# Mutating a minibinder against a Sel1 repeat protein

The target is a Sel1 repeat family protein from Porphyromonadaceae.

Target sequence: MKNPYTTSSEHPLNALHREVSSSDTDKQTVKALKIAAAEGDADAQYKLFDLYASGHAPEMTVAEARALLNRATDQGHPAALYTSALLQLEASGQPVAPPQALFYLEIAGDRGYSDAYLRLYDIYANGKGLPADKERAQTFLQKAMEQGSARAYLIVAKSLLPDGAAPSVDYDTSYYYAEQAAQRGSQEAVSLIIHLLENNLVNGDHTELLAYWRRQLHPTY

Starting binder: MRRPNTPPARRRRRAMRRALLRFIDGGGSPEAEREAERAIAAVPRNGDPIDEDIAFLLRIFRSRTA

Predicted starting complex, target first:
């Protein structure tokens, strides 16, 4: 076996991604990923495609990138399924959502890629290329939250504000879901929390909480 | 109207493919980005499908310029 690295969870390539500097990432990472991808590793195939899509694989051609994405998709790689679904939606130009794109999104979500569930939420909530279905949209939103999606928590938090989609305004519940989103890295949720606290929309003493959350807000520079 | 496969329409789609490839393969210069944006704007978008190759290039372009 010329490349044993594709069969082990403690593979040297795993250690590499933790230690590689940004100045060396393109050349060393692409070479290692090309070897693993050629041996059929779907994760390596998608990672190499993603480096190309981000502008970090300058020696790769568009045809090579497309082939890598297609191979990863054929193996059921969740991010590749998501990306292939987006490509089908883009090519269709609306008005009809391609059934295979919807199927790929559901499989990707089922396999842990929660952004696929959020795309399905958006499609069904807004009737994009099919009749709107609020119950199905809510099912996908709930699934994304169960997988820890910060964006899903934020969508719920915003729905409970004035002019939101929920039946009634509930600032305390909105704060709870915004806090969940913020804990998972949502800067927009941090801003929402600050707004709720500054305007005394949430019960309790806000002085220490407001100071804490203001420190969590990343600077714009 | 909905099937504009005329010689000028084909030329505009080829120009869009070329401009997208120059941006993507050429390292993303501001001039190449502006040229790609002009080429994209020149192709009608009234819900008409585009081919999968152009769709692929456009998704990459949007990912890099977002």
């Amino acid at each position: 076996m010329k490349n044993p690295y594709t069969t082990s969870s403690e593979h040297p390539l795993n250690a590499l991604h933790r230690e590689v500097s940004s100045s060396d990432t393109d050349k060393q990472t692409v070479k290692a990923l090309k070897i693993a991808a050629a041996e059929g590793d779907a994760d390596a195939q998608y990672k190499l495609f993603d480096l190309y899509a981000s502008g970090h694989a300058p020696e790769m051609t568009v045809a090579e990138a497309r082939a890598l994405l297609n191979r990863a998709t054929d193996q059921g790689h969740p991010a590749a399924l998501y990306t292939s679904a987006l490509l089908q939606l883009e090519a269709s130009g609306q008005p009809v959502a391609p059934p295979q794109a919807l199927f790929y999104l559901e499989i990707a979500g089922d396999r842990g890629y929660s952004d696929a569930y959020l795309r399905l939420y958006d499609i069904y909530a807004n009737g994009k290329g099919l009749p709107a279905d609020k119950e199905r949209a809510q099912t996908f939103l709930q699934k994304a939250m169960e997988q820890g999606s910060a964006r899903a928590y934020l969508i719920v938090a915003k729905s409970l504000l004035p002019d939101g989609a929920a039946p009634s305004v509930d600032y305390d519940t909105s704060y709870y879901y915004a806090e969940q989103a913020a804990q998972r890295g949502s800067q927009e949720a941090v801003s929402l929390i600050i707004h709720l606290l500054e305007n005394n929309l949430v019960n309790g003493d806000h002085t220490e909480l407001l100071a804490y959350w203001r420190r969590q807000l990343h600077p714009t520079y | 109207m909905r099937r504009p496969n005329t010689p000028p329409a084909r030329r505009r789609r080829r120009a869009m493919r070329r401009a997208l490839l120059r941006f993507i393969d050429g390292g993303g210069s501001p001039e190449a980005e502006r040229e790609a944006e002009r080429a994209i704007a020149a192709v009608p978008r009234n819900g008409d499908p585009i081919d999968e190759d152009i769709a692929f290039l456009l998704r990459i372009f949007r990912s890099r310029t977002a």

Every structure and binding outcome here is predicted, and none is measured.

## Step 1: R to K at position 62

Problem: The binder's R62, in helix 3, forms a salt bridge with target E90. Is predicted binding enhanced by lysine here?

Solution: No, it is greatly diminished, and the variant has no reliable pose. Lysine keeps the positive charge, so simple charge pairing cannot explain this. The starting design remains the incumbent, the best so far.

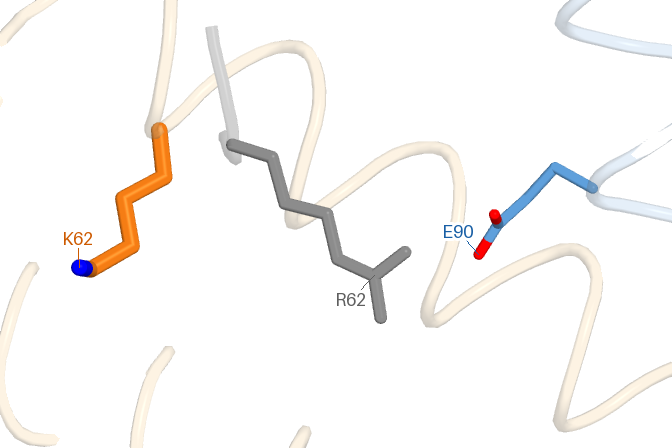
R to K at position 62, overlaid on the incumbent's pose, with the old side chain gray, the new one orange and target E90 blue. The close-ups each come from a single predicted structure, whose polar contacts are dashed; a bond that most other predictions lack is treated as absent in the text.

## Step 2: L to F at position 57

Problem: The binder's L57, in helix 3, rests against target V62. Does phenylalanine make the modelled association less stable?

Solution: Yes, much less stable, and the mutation is dropped. No convincing pose emerges, perhaps because the larger ring does not fit where leucine sits.

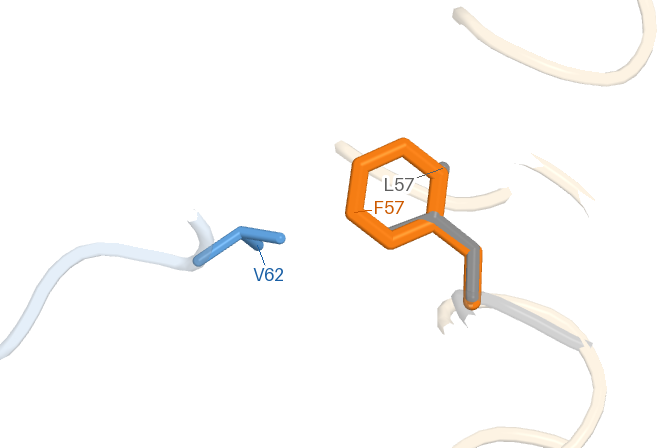
L to F at position 57, overlaid on the incumbent's pose beside target V62.

## Step 3: E to M at position 52

Problem: The binder's E52, in helix 3, only grazes target R66 and A91. Does methionine strengthen the predicted hold on the target?

Solution: No, predicted binding gets far weaker, so the incumbent stays. The variant's placement is uncertain, and glutamate's faint contacts offer no explanation.

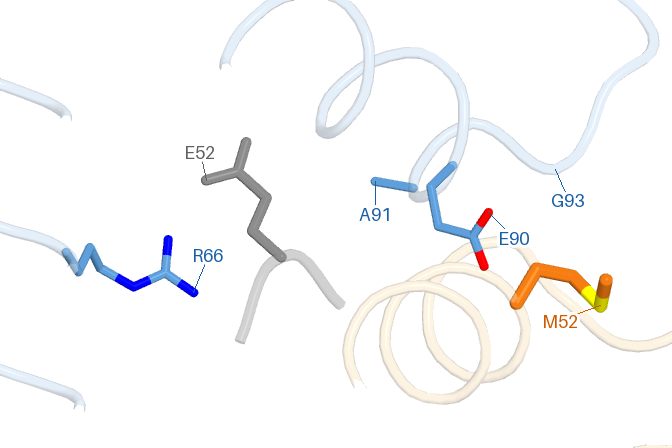
E to M at position 52, overlaid on the incumbent's pose with target R66, E90, A91 and G93.

## Step 4: P to E at position 49

Problem: The binder's P49, in a loop, brushes target A91 and S92. Is predicted binding enhanced by glutamate?

Solution: No, it is sharply diminished, with no dependable pose. Added negative charge may be unwelcome near the target's E90, though that is a guess. Proline stays.

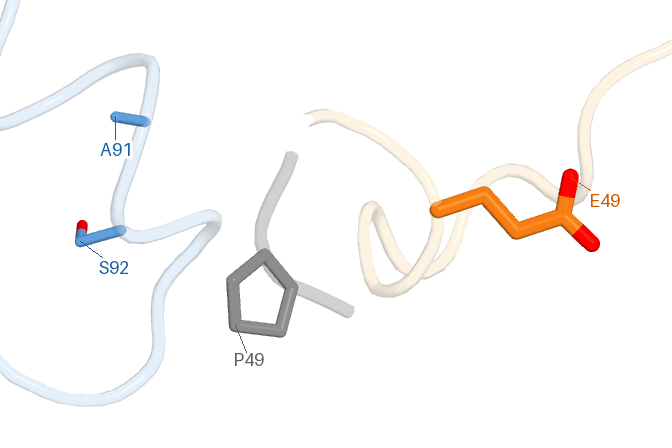
P to E at position 49, overlaid on the incumbent's pose with target A91 and S92.

## Step 5: R to S at position 2, D to V at position 48

Problem: Both binder residues lie in loops. R2 has no lasting target contact, and D48 skims target G93. Do these mutations make the modelled association less stable?

Solution: No, it becomes far more stable, and this variant is the new incumbent. S2 makes no steady contact, and V48 only skims target S92 and G93. Binder I24 even loses its packing on target Y52, as does binder F56 on target L87. The contacts don't explain the gain, and neither mutation can be credited alone.

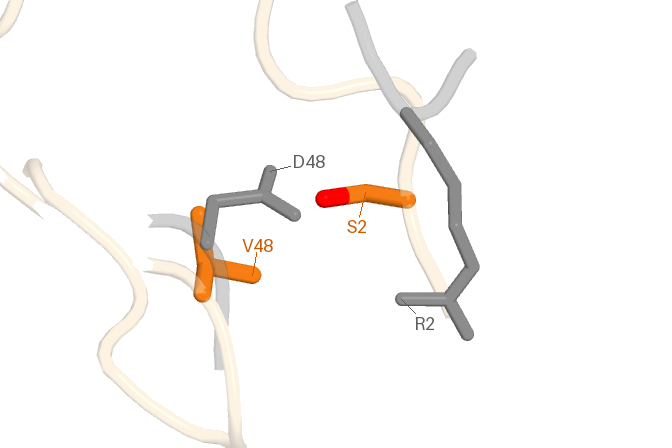
D to V at position 48 and R to S at position 2, with no target residue close enough to draw.

## Step 6: G to W at position 47, I to G at position 50

Problem: In the binder's loop, G47 lightly touches target S92, G93 and P95. I50 packs against target A91, and their backbones share a hydrogen bond. Do these mutations strengthen the predicted hold?

Solution: No, predicted binding gets much weaker, no clear pose is found, and both are discarded. Tryptophan may crowd the loop, or glycine may loosen it while giving up isoleucine's packing.

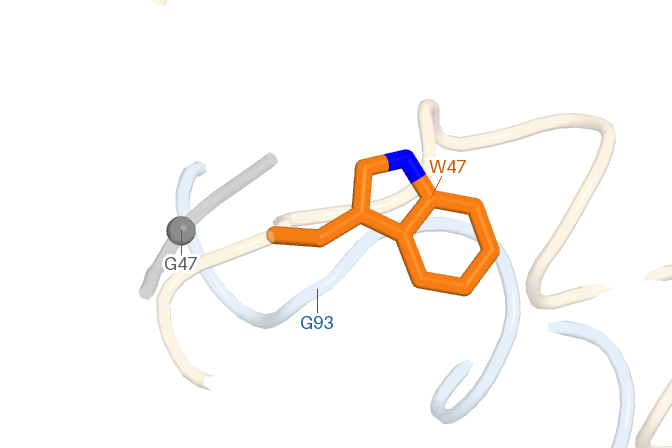
G to W at position 47, overlaid on the incumbent's pose near target G93.

## Step 7: E to L at position 52

Problem: The binder's E52 now makes glancing contact with target R66, Q88 and A91. Is predicted binding enhanced by leucine?

Solution: Yes, enhanced, and L52 joins the incumbent. It packs against target L87, Q88 and A91, while binder A55 also reaches target L87. A branched, nonpolar side chain probably suits this patch. Hydrophobicity alone may not suffice, since methionine fares badly here, albeit in the starting design.

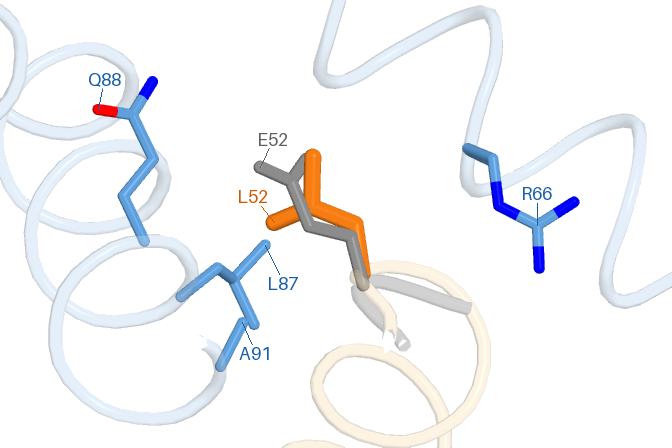
E to L at position 52, with target R66, L87, Q88 and A91.

## Step 8: V to D at position 48, P to S at position 49

Problem: In the binder's loop, V48 grazes target G93 and P49 leans on target S92. Do these mutations make the modelled association less stable?

Solution: No, stability is about the same, and the incumbent stands. S49 still meets target S92, and D48 stays peripheral. This suggests that neither valine nor proline is essential in this design.

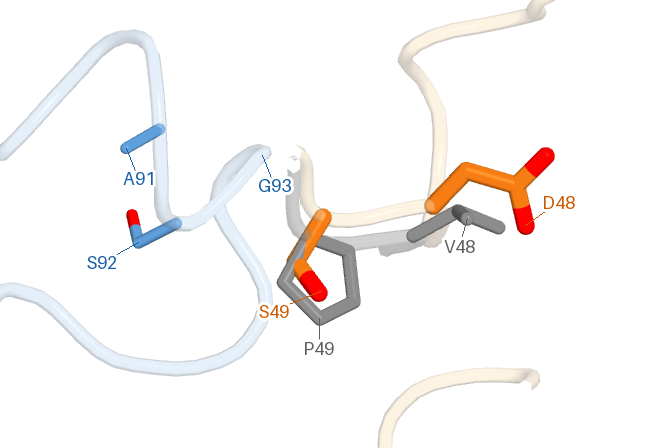
P to S at position 49 and V to D at position 48, with target A91, S92 and G93.

## Step 9: E to D at position 35, R to Y at position 59

Problem: The binder's E35, in helix 2, makes no steady target contact, while R59, in helix 3, lies against target L87. Do these mutations strengthen the predicted hold?

Solution: Yes, they strengthen predicted binding, and both enter the incumbent. Y59 packs against target F49, T83 and L87, although binder A55 loses its contact with that leucine. D35 stays off the interface. An aromatic ring plausibly suits this largely nonpolar surface better than arginine, but tyrosine is not tested alone.

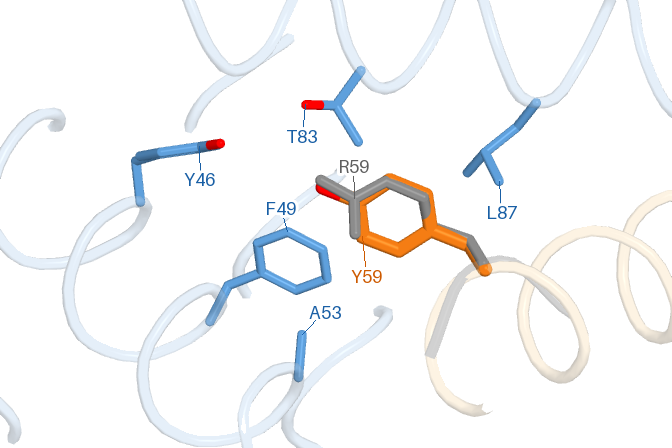
R to Y at position 59, with target Y46, F49, A53, T83 and L87.

## Step 10: R to L at position 45, R to E at position 64

Problem: The binder's loop residue R45 forms a salt bridge with target E90. Its R64, in helix 3, hydrogen-bonds to the backbone of target Y52 and A53 and packs on target S54 and G55. Is predicted binding enhanced by these mutations?

Solution: No, it is heavily diminished, leaving no trustworthy pose, and neither is kept. Leucine cannot form a salt bridge, and glutamate's side chain cannot donate hydrogen bonds to backbone carbonyls. Either loss could be responsible.

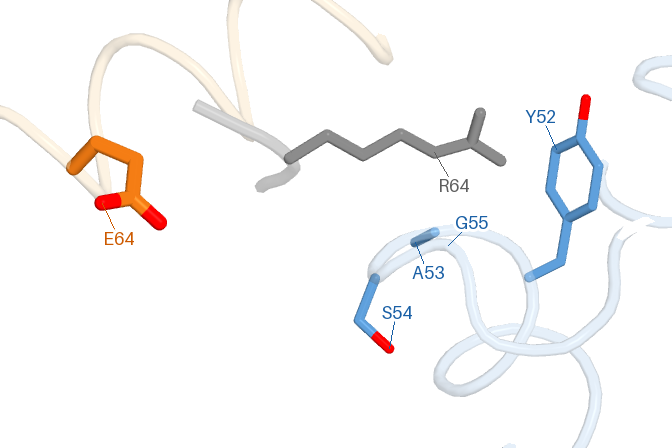
R to E at position 64, overlaid on the incumbent's pose with target Y52, A53, S54 and G55.

## Step 11: D to G at position 53, L to F at position 57

Problem: In the binder's helix 3, D53 now just brushes target R66, and L57 rests on target V62. Do these mutations make the modelled association less stable?

Solution: Yes, far less stable, so the incumbent stays. The binder shifts, bringing F57 against target F49, A53 and L87, while G53 makes no steady contact. As in step 2, the ring may not fit leucine's site, and glycine could also weaken the helix.

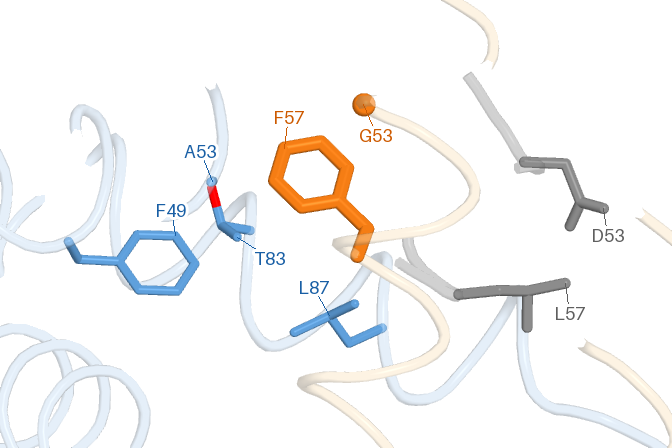
L to F at position 57 and D to G at position 53, with the old binder overlaid on the new pose beside target F49, A53, T83 and L87.

## Step 12: A to V at position 55

Problem: The binder's A55, in helix 3, sits against target E90 and A91. Does valine strengthen the predicted hold?

Solution: No, predicted binding stays roughly where it was, and alanine remains. V55 adds target L87 to its contacts, and binder L52 gains packing on target A91. However, binder I50 and L58 lose their packing on target A91 and E90, respectively. The gains and losses may cancel.

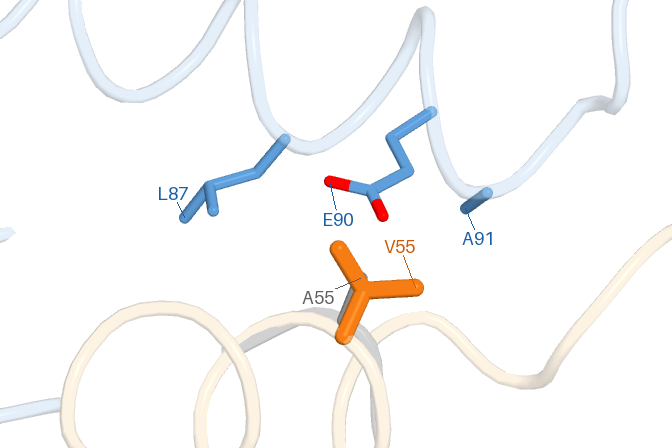
A to V at position 55, with target L87, E90 and A91.

## Step 13: R to V at position 45, S to G at position 63

Problem: The binder's R45 pairs with target E90, and S63, in helix 3, packs on target A53. Is predicted binding enhanced by these mutations?

Solution: No, diminished, and both are dropped. V45 has no steady contact, and G63 only grazes target A53 and S54. Binder I50 gains packing on target E90, but binder R64 loses its hydrogen bond to target A53. The missing salt bridge and a looser helix end could each contribute.

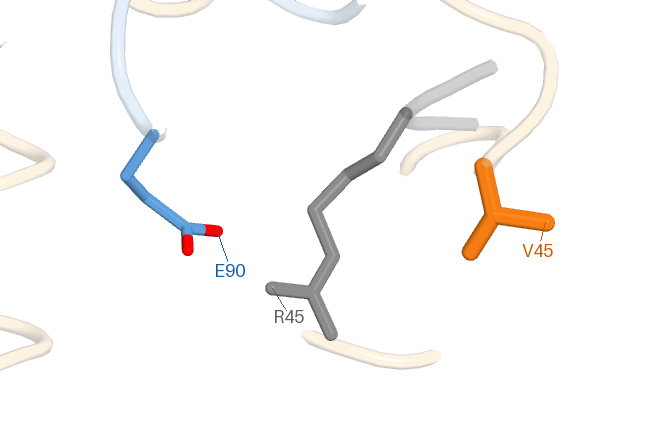
R to V at position 45, with target E90.

## Step 14: D to N at position 53, R to K at position 64

Problem: The binder's D53 brushes target R66, while R64 hydrogen-bonds to the backbone of target Y52 and A53 and lies against target S54 and G55. Do these mutations make the modelled association less stable?

Solution: Yes, much less stable, and the incumbent holds. N53 still brushes target R66, but K64 makes only a backbone-to-backbone hydrogen bond with target A53. Lysine seems unable to replace arginine's broad, hydrogen-bonding tip, although losing aspartate's charge may also matter.

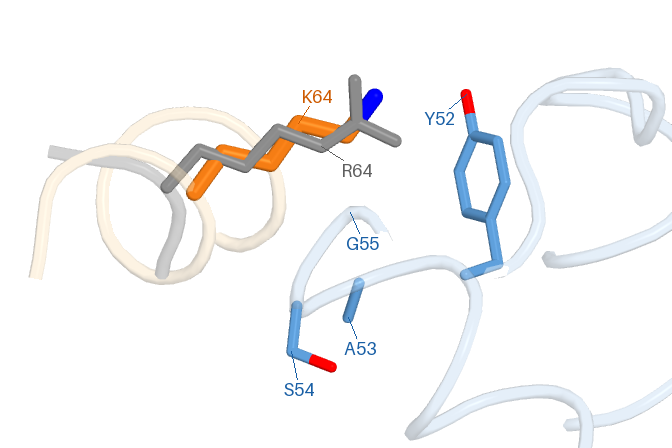
R to K at position 64, with target Y52, A53, S54 and G55.

## Step 15: R to T at position 62

Problem: The binder's R62 still forms its salt bridge with target E90. Does threonine strengthen the predicted hold?

Solution: No, predicted binding is about the same, and arginine stays. T62 makes no steady contact, so the bridge appears dispensable here, perhaps because binder R45 also pairs with target E90. The setback with lysine in step 1, in a different background, remains unexplained.

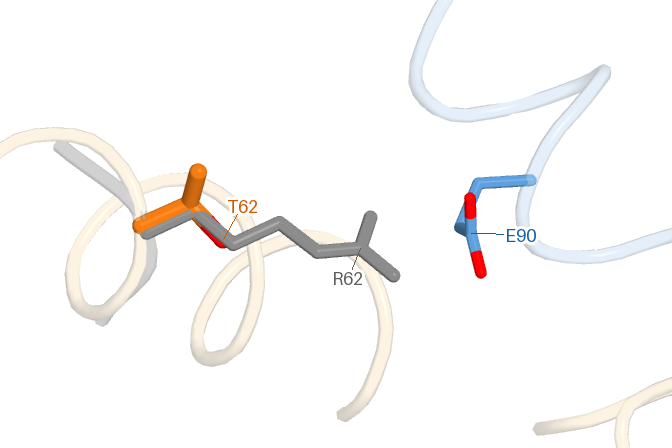
R to T at position 62, with target E90.

## Step 16: D to I at position 53, R to Y at position 64

Problem: The binder's D53 lightly touches target R66, and R64 engages target Y52 through G55, partly by hydrogen bonds to the backbone. Is predicted binding enhanced by these mutations?

Solution: No, it is greatly diminished, with no credible pose, and both are rejected. Tyrosine probably cannot reproduce arginine's hydrogen bonds, though isoleucine may share the blame.

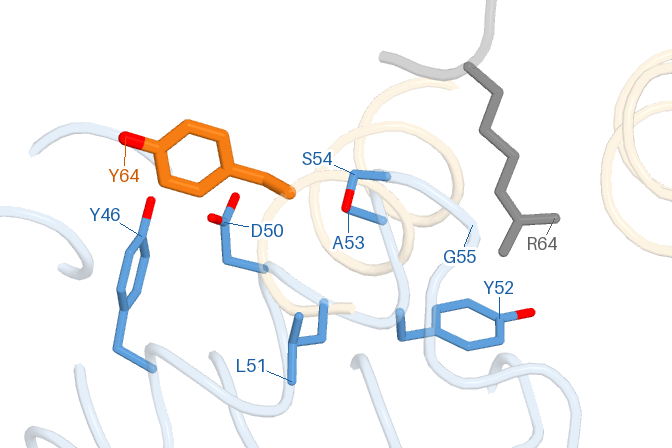
R to Y at position 64, overlaid on the incumbent's pose with target Y46 and D50 through G55.

## The final design

The best design is the incumbent from step 9. It carries R to S at position 2, E to D at position 35, D to V at position 48, E to L at position 52 and R to Y at position 59. Its interface is confidently modelled, and its predicted binding is far better than the starting design's.

Final binder: MSRPNTPPARRRRRAMRRALLRFIDGGGSPEAERDAERAIAAVPRNGVPIDLDIAFLLYIFRSRTA

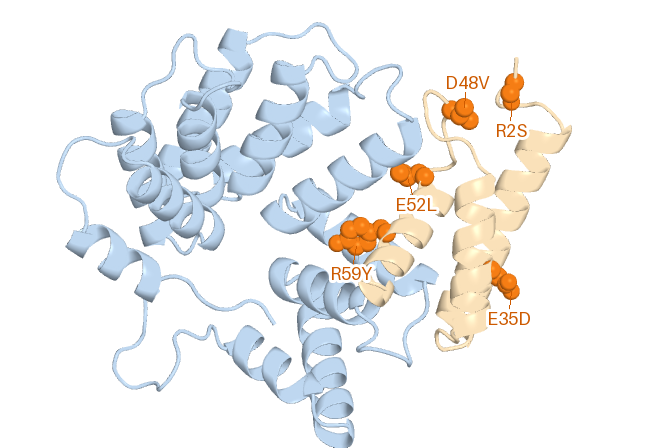
The final complex, with the target pale blue, the binder pale orange and the side chains that differ from the start as orange spheres.

## What this target wants

The predictions favor nonpolar and aromatic side chains along the binder's helix 3. L52 covers target L87 and Q88, and Y59 covers target F49, T83 and L87. Binder F56 meets target F49, V62, A65, R66 and L69, with L57 on target V62 and I60 on target Y52 and A53. Alanine or valine suits binder position 55.

Around this core, the predictions favor keeping binder R64 for the backbone of target Y52 and A53, R45 for target E90, and I50 for target A91. Replacements at these positions all fare worse, though always alongside a second mutation. Binder R62's salt bridge appears optional in the final design.

The predictions argue against phenylalanine at binder position 57 and, at least in the starting design, glutamate at 49, methionine at 52 and lysine at 62. Every variant that introduces glycine at 50, 53 or 63 also loses ground, although glycine is never the only change.